Q: What surface of the target does the binder cover, and what are the starting sequences?

A: It covers a broad stretch of strands and adjoining loops on a redoxin domain-containing protein, where hydrophobic patches lie among charged side chains. All structures and effects on binding here are computed, not measured.

Target: MTQREIDSYVLTRKDVPGDKISTMAGRTTDGTEMPVTLSTGNLPRISPKGCQHVYENAQHGSAYRQYALADDLLSGRDNVEVALIAYRPADAPKVLADLQAALPRCTAYAGPVDMTEGFEHLQVLPDPHLGDQAVEYGIVEKIDDQEGTLRAPFHFLVVRKGSVIAWFMAQGFPGEAAVLPVDVINAQLAKLP

Starting binder: MEAVEKIIKVFEDYGYELINLNKSSKRYVRMVFLKDTNPSVKVTIFLPKGKLSEEPVLVKFEANINGFFFQTSAFAKKVKTLEELLDFLREKLS

A model of the two together, with the target as the first chain:
């Protein structure tokens, strides 16, 4: 699958009329558009190392586009980001399988930077029965600093449809649930081959 | 609200685009900013609706590394005034 084909699957305002779509450039360190087949050598480190699979498998695709939904109408949506990643046909099922195997072992882990940030309370949710294969989970980001501690919930849904994986992320408010809107999920999956 | 508008202006002066503004929480306003630099930077702010001296503002910086955003720094900051917050943000954005 080509980069142009992946880009054509990005949601538009016609698909989600209440939202503005902001595409996010994936760039290499020299500012060029990133080929998704980059090695894992540049990924931030996560402790314990067994939890690195949350990030590593997303990096092995052949084409990639990320976008965010911005709310022009004050709809009250959580911050929603989507990443579409094309794989070789044999690799996409393995990416989901490896993620599913890793998540139960990664109920808490340290973030990729030197801060007091951590991730905790990872909870794998029931199979959502979406696409060909899916994983859904919640996690809480904990940020400690001198003057306060904040806990921000995230909700992830990862869906494989053929050789394409869609990553959905919602970031909620501290002390509230993060909610992935069903209309966004359904609209995106309907556009995938 | 006046604080949100002033924060947005600070970020725009540093070349950021507002990509999410959500006021639905009783406790916080969330703002998400994107700057298409090398690497691209995303900044998330949780601004308390109450007194800034009693509730910290959360600011999270993320960089796009190989197509994914990873946190590079984060702050939880109590300030006495809005101008102290704006000065803090200008310092971190420079």
């Amino acid at each position: 699958m080509t980069q142009r084909e992946i880009d054509s699957y990005v949601l538009t305002r016609k698909d989600v009329p209440g939202d503005k779509i902001s595409t996010m450039a994936g760039r290499t360190t020299d500012g060029t558009e990133m080929p998704v087949t980059l090695s894992t050598g540049n990924l931030p480190r996560i402790s314990p190392k067994g939890c690195q699979h949350v990030y590593e498998n997303a990096q092995h695709g052949s084409a990639y586009r990320q976008y965010a939904l911005a709310d022009d109408l004050l709809s009250g949506r959580d911050n929603v980001e989507v990443a579409l990643i094309a794989y070789r046909p044999a690799d996409a099922p393995k990416v989901l399988a490896d993620l599913q195997a890793a998540l139960p072992r990664c109920t808490a882990y340290a973030g990729p930077v030197d801060m007091t940030e951590g991730f905790e309370h990872l909870q794998v949710l029931p199979d959502p029965h979406l696409g060909d294969q899916a994983v859904e989970y919640g996690i809480v980001e904990k940020i400690d600093d001198q003057e306060g501690t904040l806990r921000a919930p995230f909700h992830f849904l990862v869906v494989r449809k053929g050789s394409v994986i869609a990553w959905f992320m919602a970031q909620g408010f501290p002390g509230e649930a993060a909610v992935l809107p069903v209309d966004v999920i359904n609209a995106q999956l309907a556009k995938l081959p | 609200m006046e604080a949100v508008e002033k924060i947005i202006k600070v970020f725009e002066d540093y070349g950021y685009e507002l990509i999410n503004l959500n006021k639905s929480s009783k406790r916080y306003v969330r703002m998400v900013f994107l700057k298409d630099t090398n690497p691209s930077v995303k900044v998330t702010i949780f601004l308390p609706k109450g007194k800034l001296s009693e509730e910290p503002v959360l600011v999270k910086f993320e960089a796009n590394i190989n197509g994914f955003f990873f946190q590079t720094s984060a702050f939880a900051k109590k300030v006495k005034t809005l101008e102290e917050l704006l000065d803090f943000l200008r310092e971190k954005l420079s």

Q: What happens with E17F and A76D together?

A: This variant is less likely to bind, by the model, and is dropped. In the binder's first strand, Phe17 trades a salt bridge with target Lys20 for contact with Ser22. In its fifth strand, Asp76 brings negative charge near target Asp145 and Glu147 and loses a backbone hydrogen bond to Asp145. Repulsion is plausible, but neither mutation is isolated.

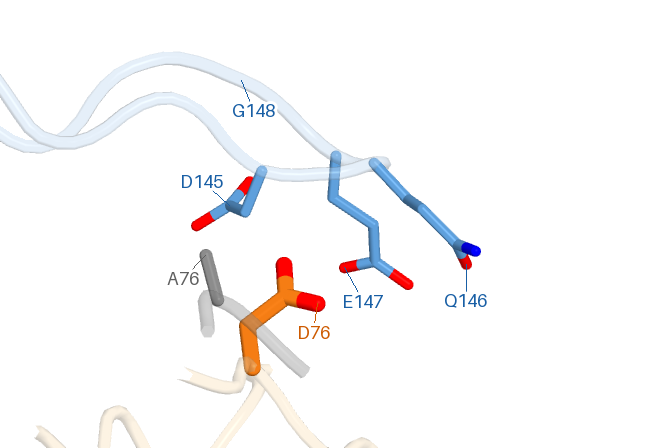
A76D is shown near target Asp145 and Glu147, with the old side chain gray, the new one orange and target residues blue. In every panel, a dashed line is a polar contact in that particular model; the description keeps to bonds found in a majority of the models.

Q: And R30M, in the second strand?

A: The model rates it more likely to bind, so it becomes the parent. Arg30 forms a salt bridge with target Asp78 and a hydrogen bond to the Gln171 backbone. Met30 gives up both but still rests against Phe173, while binder Thr44 and Lys60 gain hydrogen bonds to Gln171. Perhaps burying arginine's charge here costs more than its bonds repay.

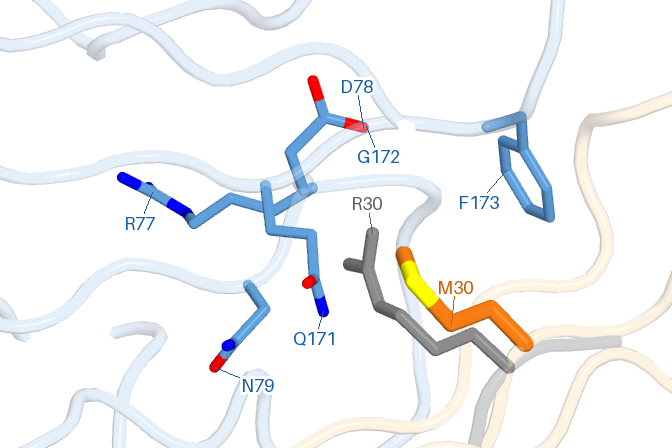
R30M is shown with target Asp78, Gln171 and Phe173.

Q: What about V32R, on the same strand?

A: Binding becomes less likely in the model, and Val32 stays. Valine simply lies against target Asn79. Arginine adds hydrogen bonds to Asn79 and Gln171 and a salt bridge to Glu81, but binder Thr44 and Lys60 lose their bonds to Gln171. The long, charged side chain may crowd this spot or be costly to strip of water.

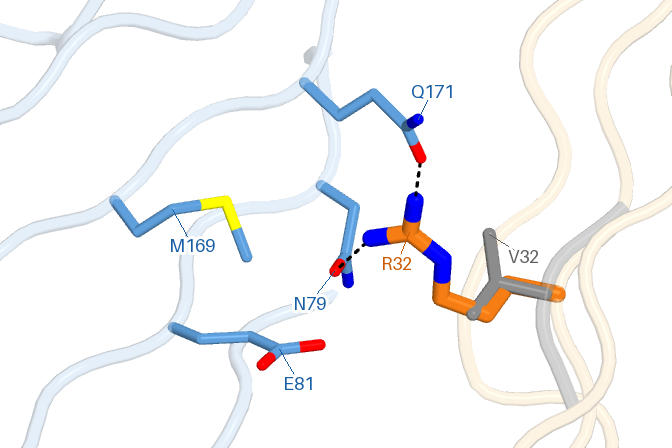
V32R is shown with target Asn79, Glu81 and Gln171.

Q: How does N66G fare?

A: It is about as likely to bind as the parent, by the model, and is not kept. Asn66, in a binder loop, touches target Leu43 and Gln59, whereas glycine only grazes Met34 and Gln59. The asparagine's contacts appear to be worth little.

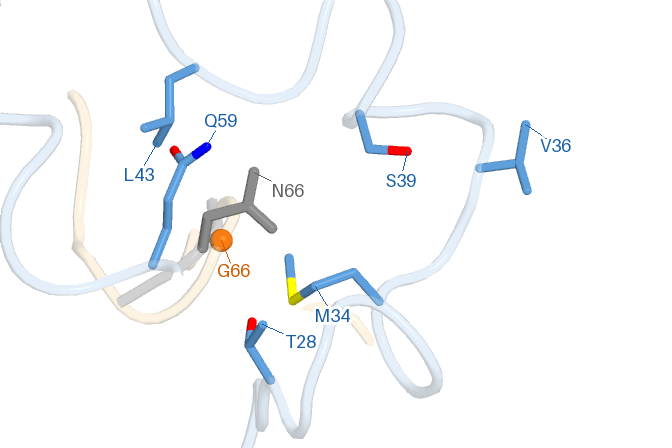
N66G is shown with target Met34, Leu43 and Gln59.

Q: What does reversing a charge with E17K do?

A: The predicted likelihood of binding hardly moves, and the parent stands. Glu17 has a salt bridge to target Lys20 and a hydrogen bond to Ser22, while lysine merely brushes Ser22 and Thr23. That salt bridge seems dispensable, which points suspicion at Asp76 in the first variant, although Phe17 is never tested alone.

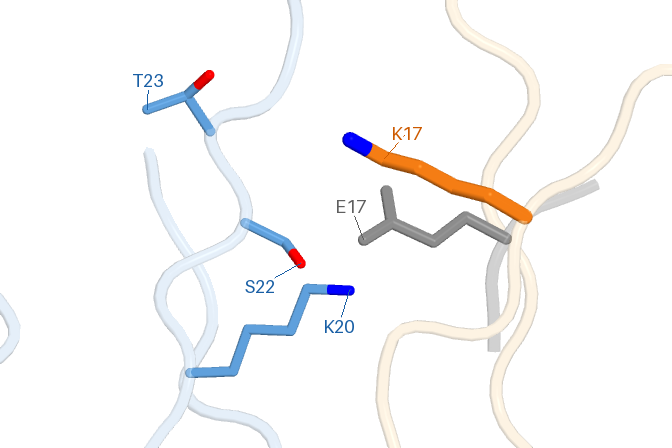
E17K is shown with target Lys20, Ser22 and Thr23.

Q: And F46M, in the third strand?

A: The model sees no real difference, so Phe46 remains. Its ring lies against target Leu150, Phe173 and Pro174. Methionine keeps the latter pair and exchanges Leu150 for Gln171, while the hydrogen bonds from binder Thr44 and Lys60 to Gln171 disappear. A flexible hydrophobic side chain can evidently stand in for the ring.

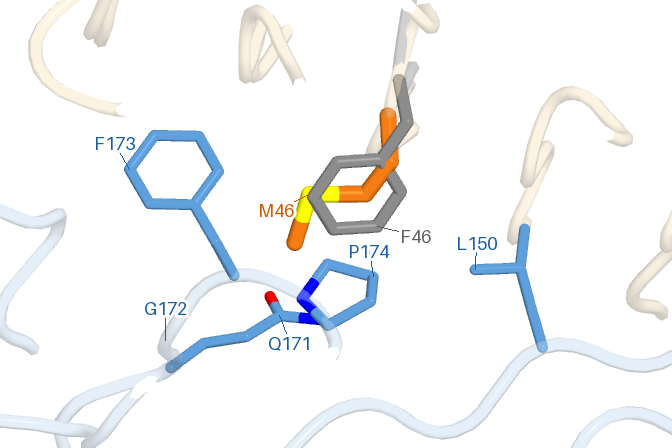
F46M is shown with target Leu150, Gln171, Phe173 and Pro174.

Q: What comes of A76L?

A: This variant is more likely to bind, by the model, and is the new parent. Alanine touches only target Asp145. Leucine preserves the backbone hydrogen bond to it and reaches on to Gly148, Thr149 and Leu150, probably covering nonpolar surface that alanine leaves open. Binder Leu58 also meets target Ile143. The Thr44 and Lys60 bonds to Gln171 are lost here too, so they are a poor guide to the outcome.

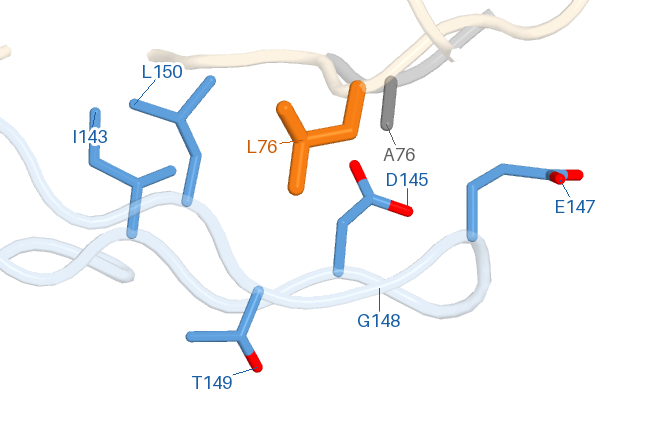
A76L is shown with target Asp145, Gly148, Thr149 and Leu150.

Q: What if position 30 shrinks, with M30S?

A: Binding is predicted to be about equally likely, and Met30 is retained. Methionine touches target Gly172 and Phe173, serine only Phe173. Since a small polar residue does as well, the earlier gain probably owes more to removing arginine than to adding methionine.

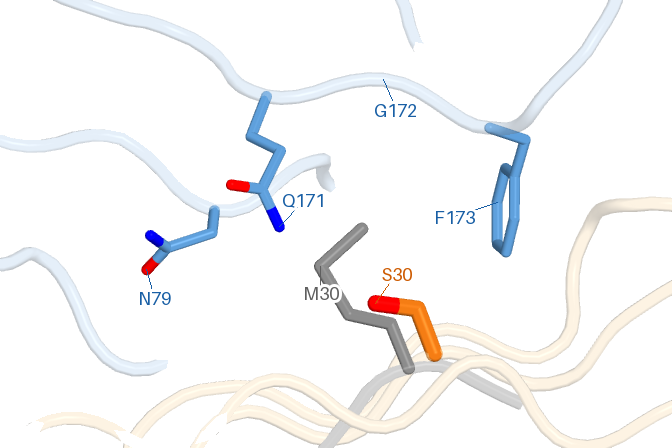
M30S is shown with target Gly172 and Phe173.

Q: And serine at position 76, L76S?

A: By the model, that makes the binder less likely to bind, so Leu76 stays. Serine holds the backbone hydrogen bond to target Asp145 but cannot reach Gly148, Thr149 or Leu150. The Thr44 and Lys60 bonds to Gln171 return without making up for it. With both alanine and serine trailing leucine, hydrophobic reach looks like what this site rewards.

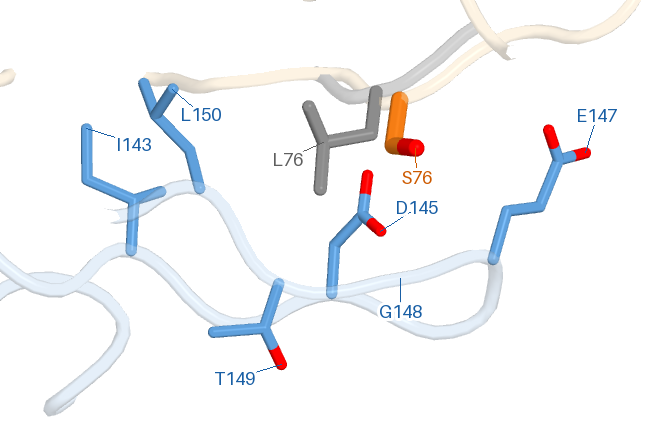
L76S is shown with target Asp145, Gly148, Thr149 and Leu150.

Q: What does K60T do in the fourth strand?

A: It lowers the modelled likelihood of binding and is discarded. Lys60 lies against target Glu141 and forms a salt bridge with it, whereas the short, neutral threonine makes no lasting contact. Binder Phe46 also loses touch with target Leu150 and Ala152. Lysine may therefore supply both a matching charge and support for nearby packing.

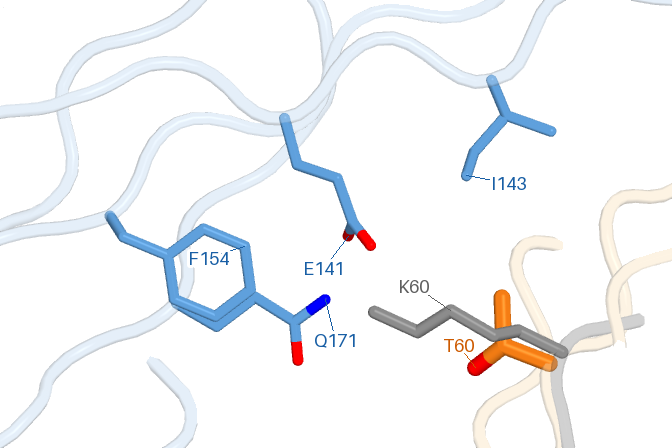
K60T is shown with target Glu141, Ile143 and Gln171.

Q: How about N22E with A74Y?

A: The pair is far less likely to bind, by the model, and the parent is unchanged. Asn22, in the binder's first strand, hydrogen bonds to the backbone of target Gly76 and Arg77 and touches Phe173. Ala74, in the fifth, just skims target Thr116, Ile143 and Asp145. The variant cannot be placed reliably on the target, so its contacts are unknown. Glutamate lacks asparagine's hydrogen-bond donor and tyrosine may be too bulky, but either or both could be responsible.

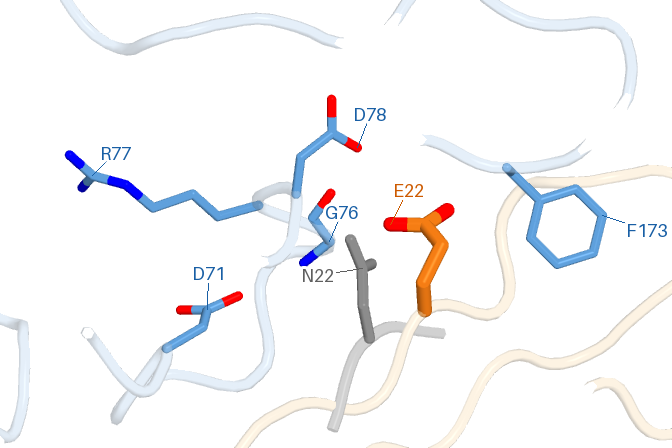
N22E is shown with target Gly76, Arg77, Asp78 and Phe173.

Q: And Y28L, in the second strand?

A: The model finds it less likely to bind, so Tyr28 is kept. The tyrosine sits against target Phe173 and Pro174, whereas leucine finds no stable partner. The whole binder shifts: its Asn22 and Ser25 leave Phe173, and its Arg27 picks up salt bridges to target Asp78 and Glu176. The broad aromatic ring seems to help fix the binder's position.

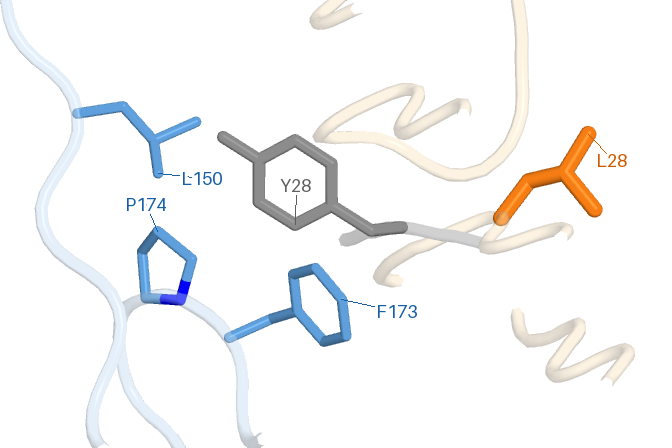
Y28L is shown with target Leu150, Phe173 and Pro174.

Q: What happens with K23A?

A: It is neither more nor less likely to bind in the model, and is not adopted. Neither lysine nor alanine at this binder loop position keeps contact with the target, so there is little to gain or lose.

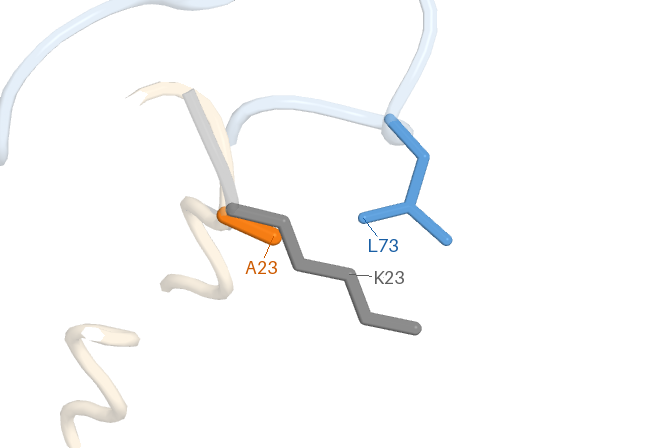
K23A is shown with target Leu73.

Q: What about two loop mutations, S40P and P56L?

A: Together they make binding more likely, by the model, and both enter the parent. Ser40 only grazes target Ala25 and Gly26, while Pro40 settles against Gly26. Pro56 hardly reaches target Glu147, while Leu56 lies against Glu147 and Gly148, on the stretch that binder Leu76 also covers. Binder Gln71 gains a hydrogen bond to target Asp114 as well. Closer packing at the edges may explain the gain, but neither mutation can be credited alone.

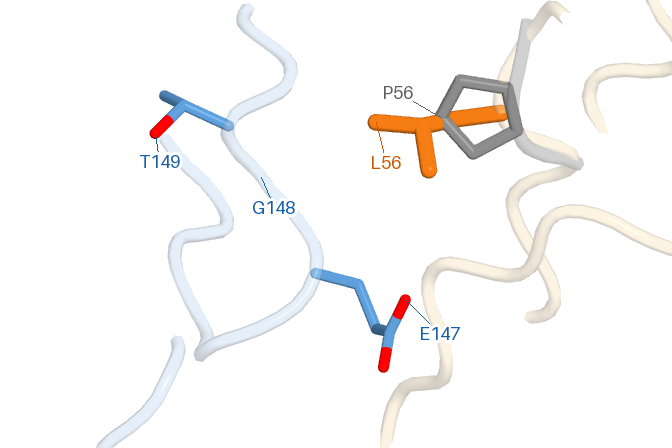
P56L is shown with target Glu147, Gly148 and Thr149.

Q: What does N66G do on this parent?

A: The modelled chance of binding stays about level, and Asn66 remains. Here asparagine touches target Asn42, while glycine makes only glancing contact with Thr37, Thr40, Leu43 and Ala58. Its partners vary between parents, which suggests a loosely seated loop.

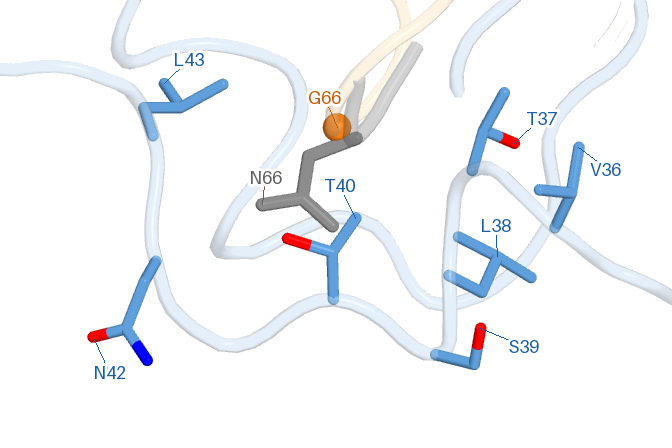
N66G is shown with target Thr37, Thr40, Asn42 and Leu43.

Q: Which design is best overall?

A: The one carrying R30M, S40P, P56L and A76L. By the model it is far more likely to bind than the start, and its interface is predicted with confidence.

Final binder: MEAVEKIIKVFEDYGYELINLNKSSKRYVMMVFLKDTNPPVKVTIFLPKGKLSEELVLVKFEANINGFFFQTSAFLKKVKTLEELLDFLREKLS

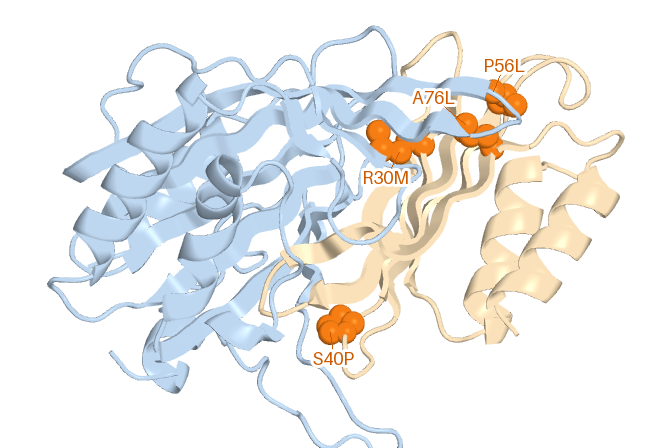
The final complex is shown with the target pale blue, the binder pale orange and side chains that differ from the start as orange spheres.

Q: What does this target want from a binder?

A: The predictions favor hydrophobic cover in two places. Target Phe173 and Pro174 suit an aromatic ring at binder position 28, with phenylalanine or methionine at 46. The stretch from target Ile143 to Leu150 suits leucine at 76, with Leu58 nearby. Between these sites, the predictions favor binder Lys60 facing target Glu141, and they favor Pro40 and Leu56 as a pair.

Binder Asn22 also bonds to the target backbone at Gly76 and Arg77, and binder Phe70 lies among target Leu43, Pro44 and Tyr55, though neither is tested alone. Binder positions 17, 23 and 66 tolerate the changes tried, and 30 accepts methionine or serine.

The predictions disfavor arginine at 30 or 32 despite the salt bridges it makes, the smaller residues tried at 28, 60 and 76, and N22E combined with A74Y. They probably also disfavor negative charge beside target Asp145 and Glu147.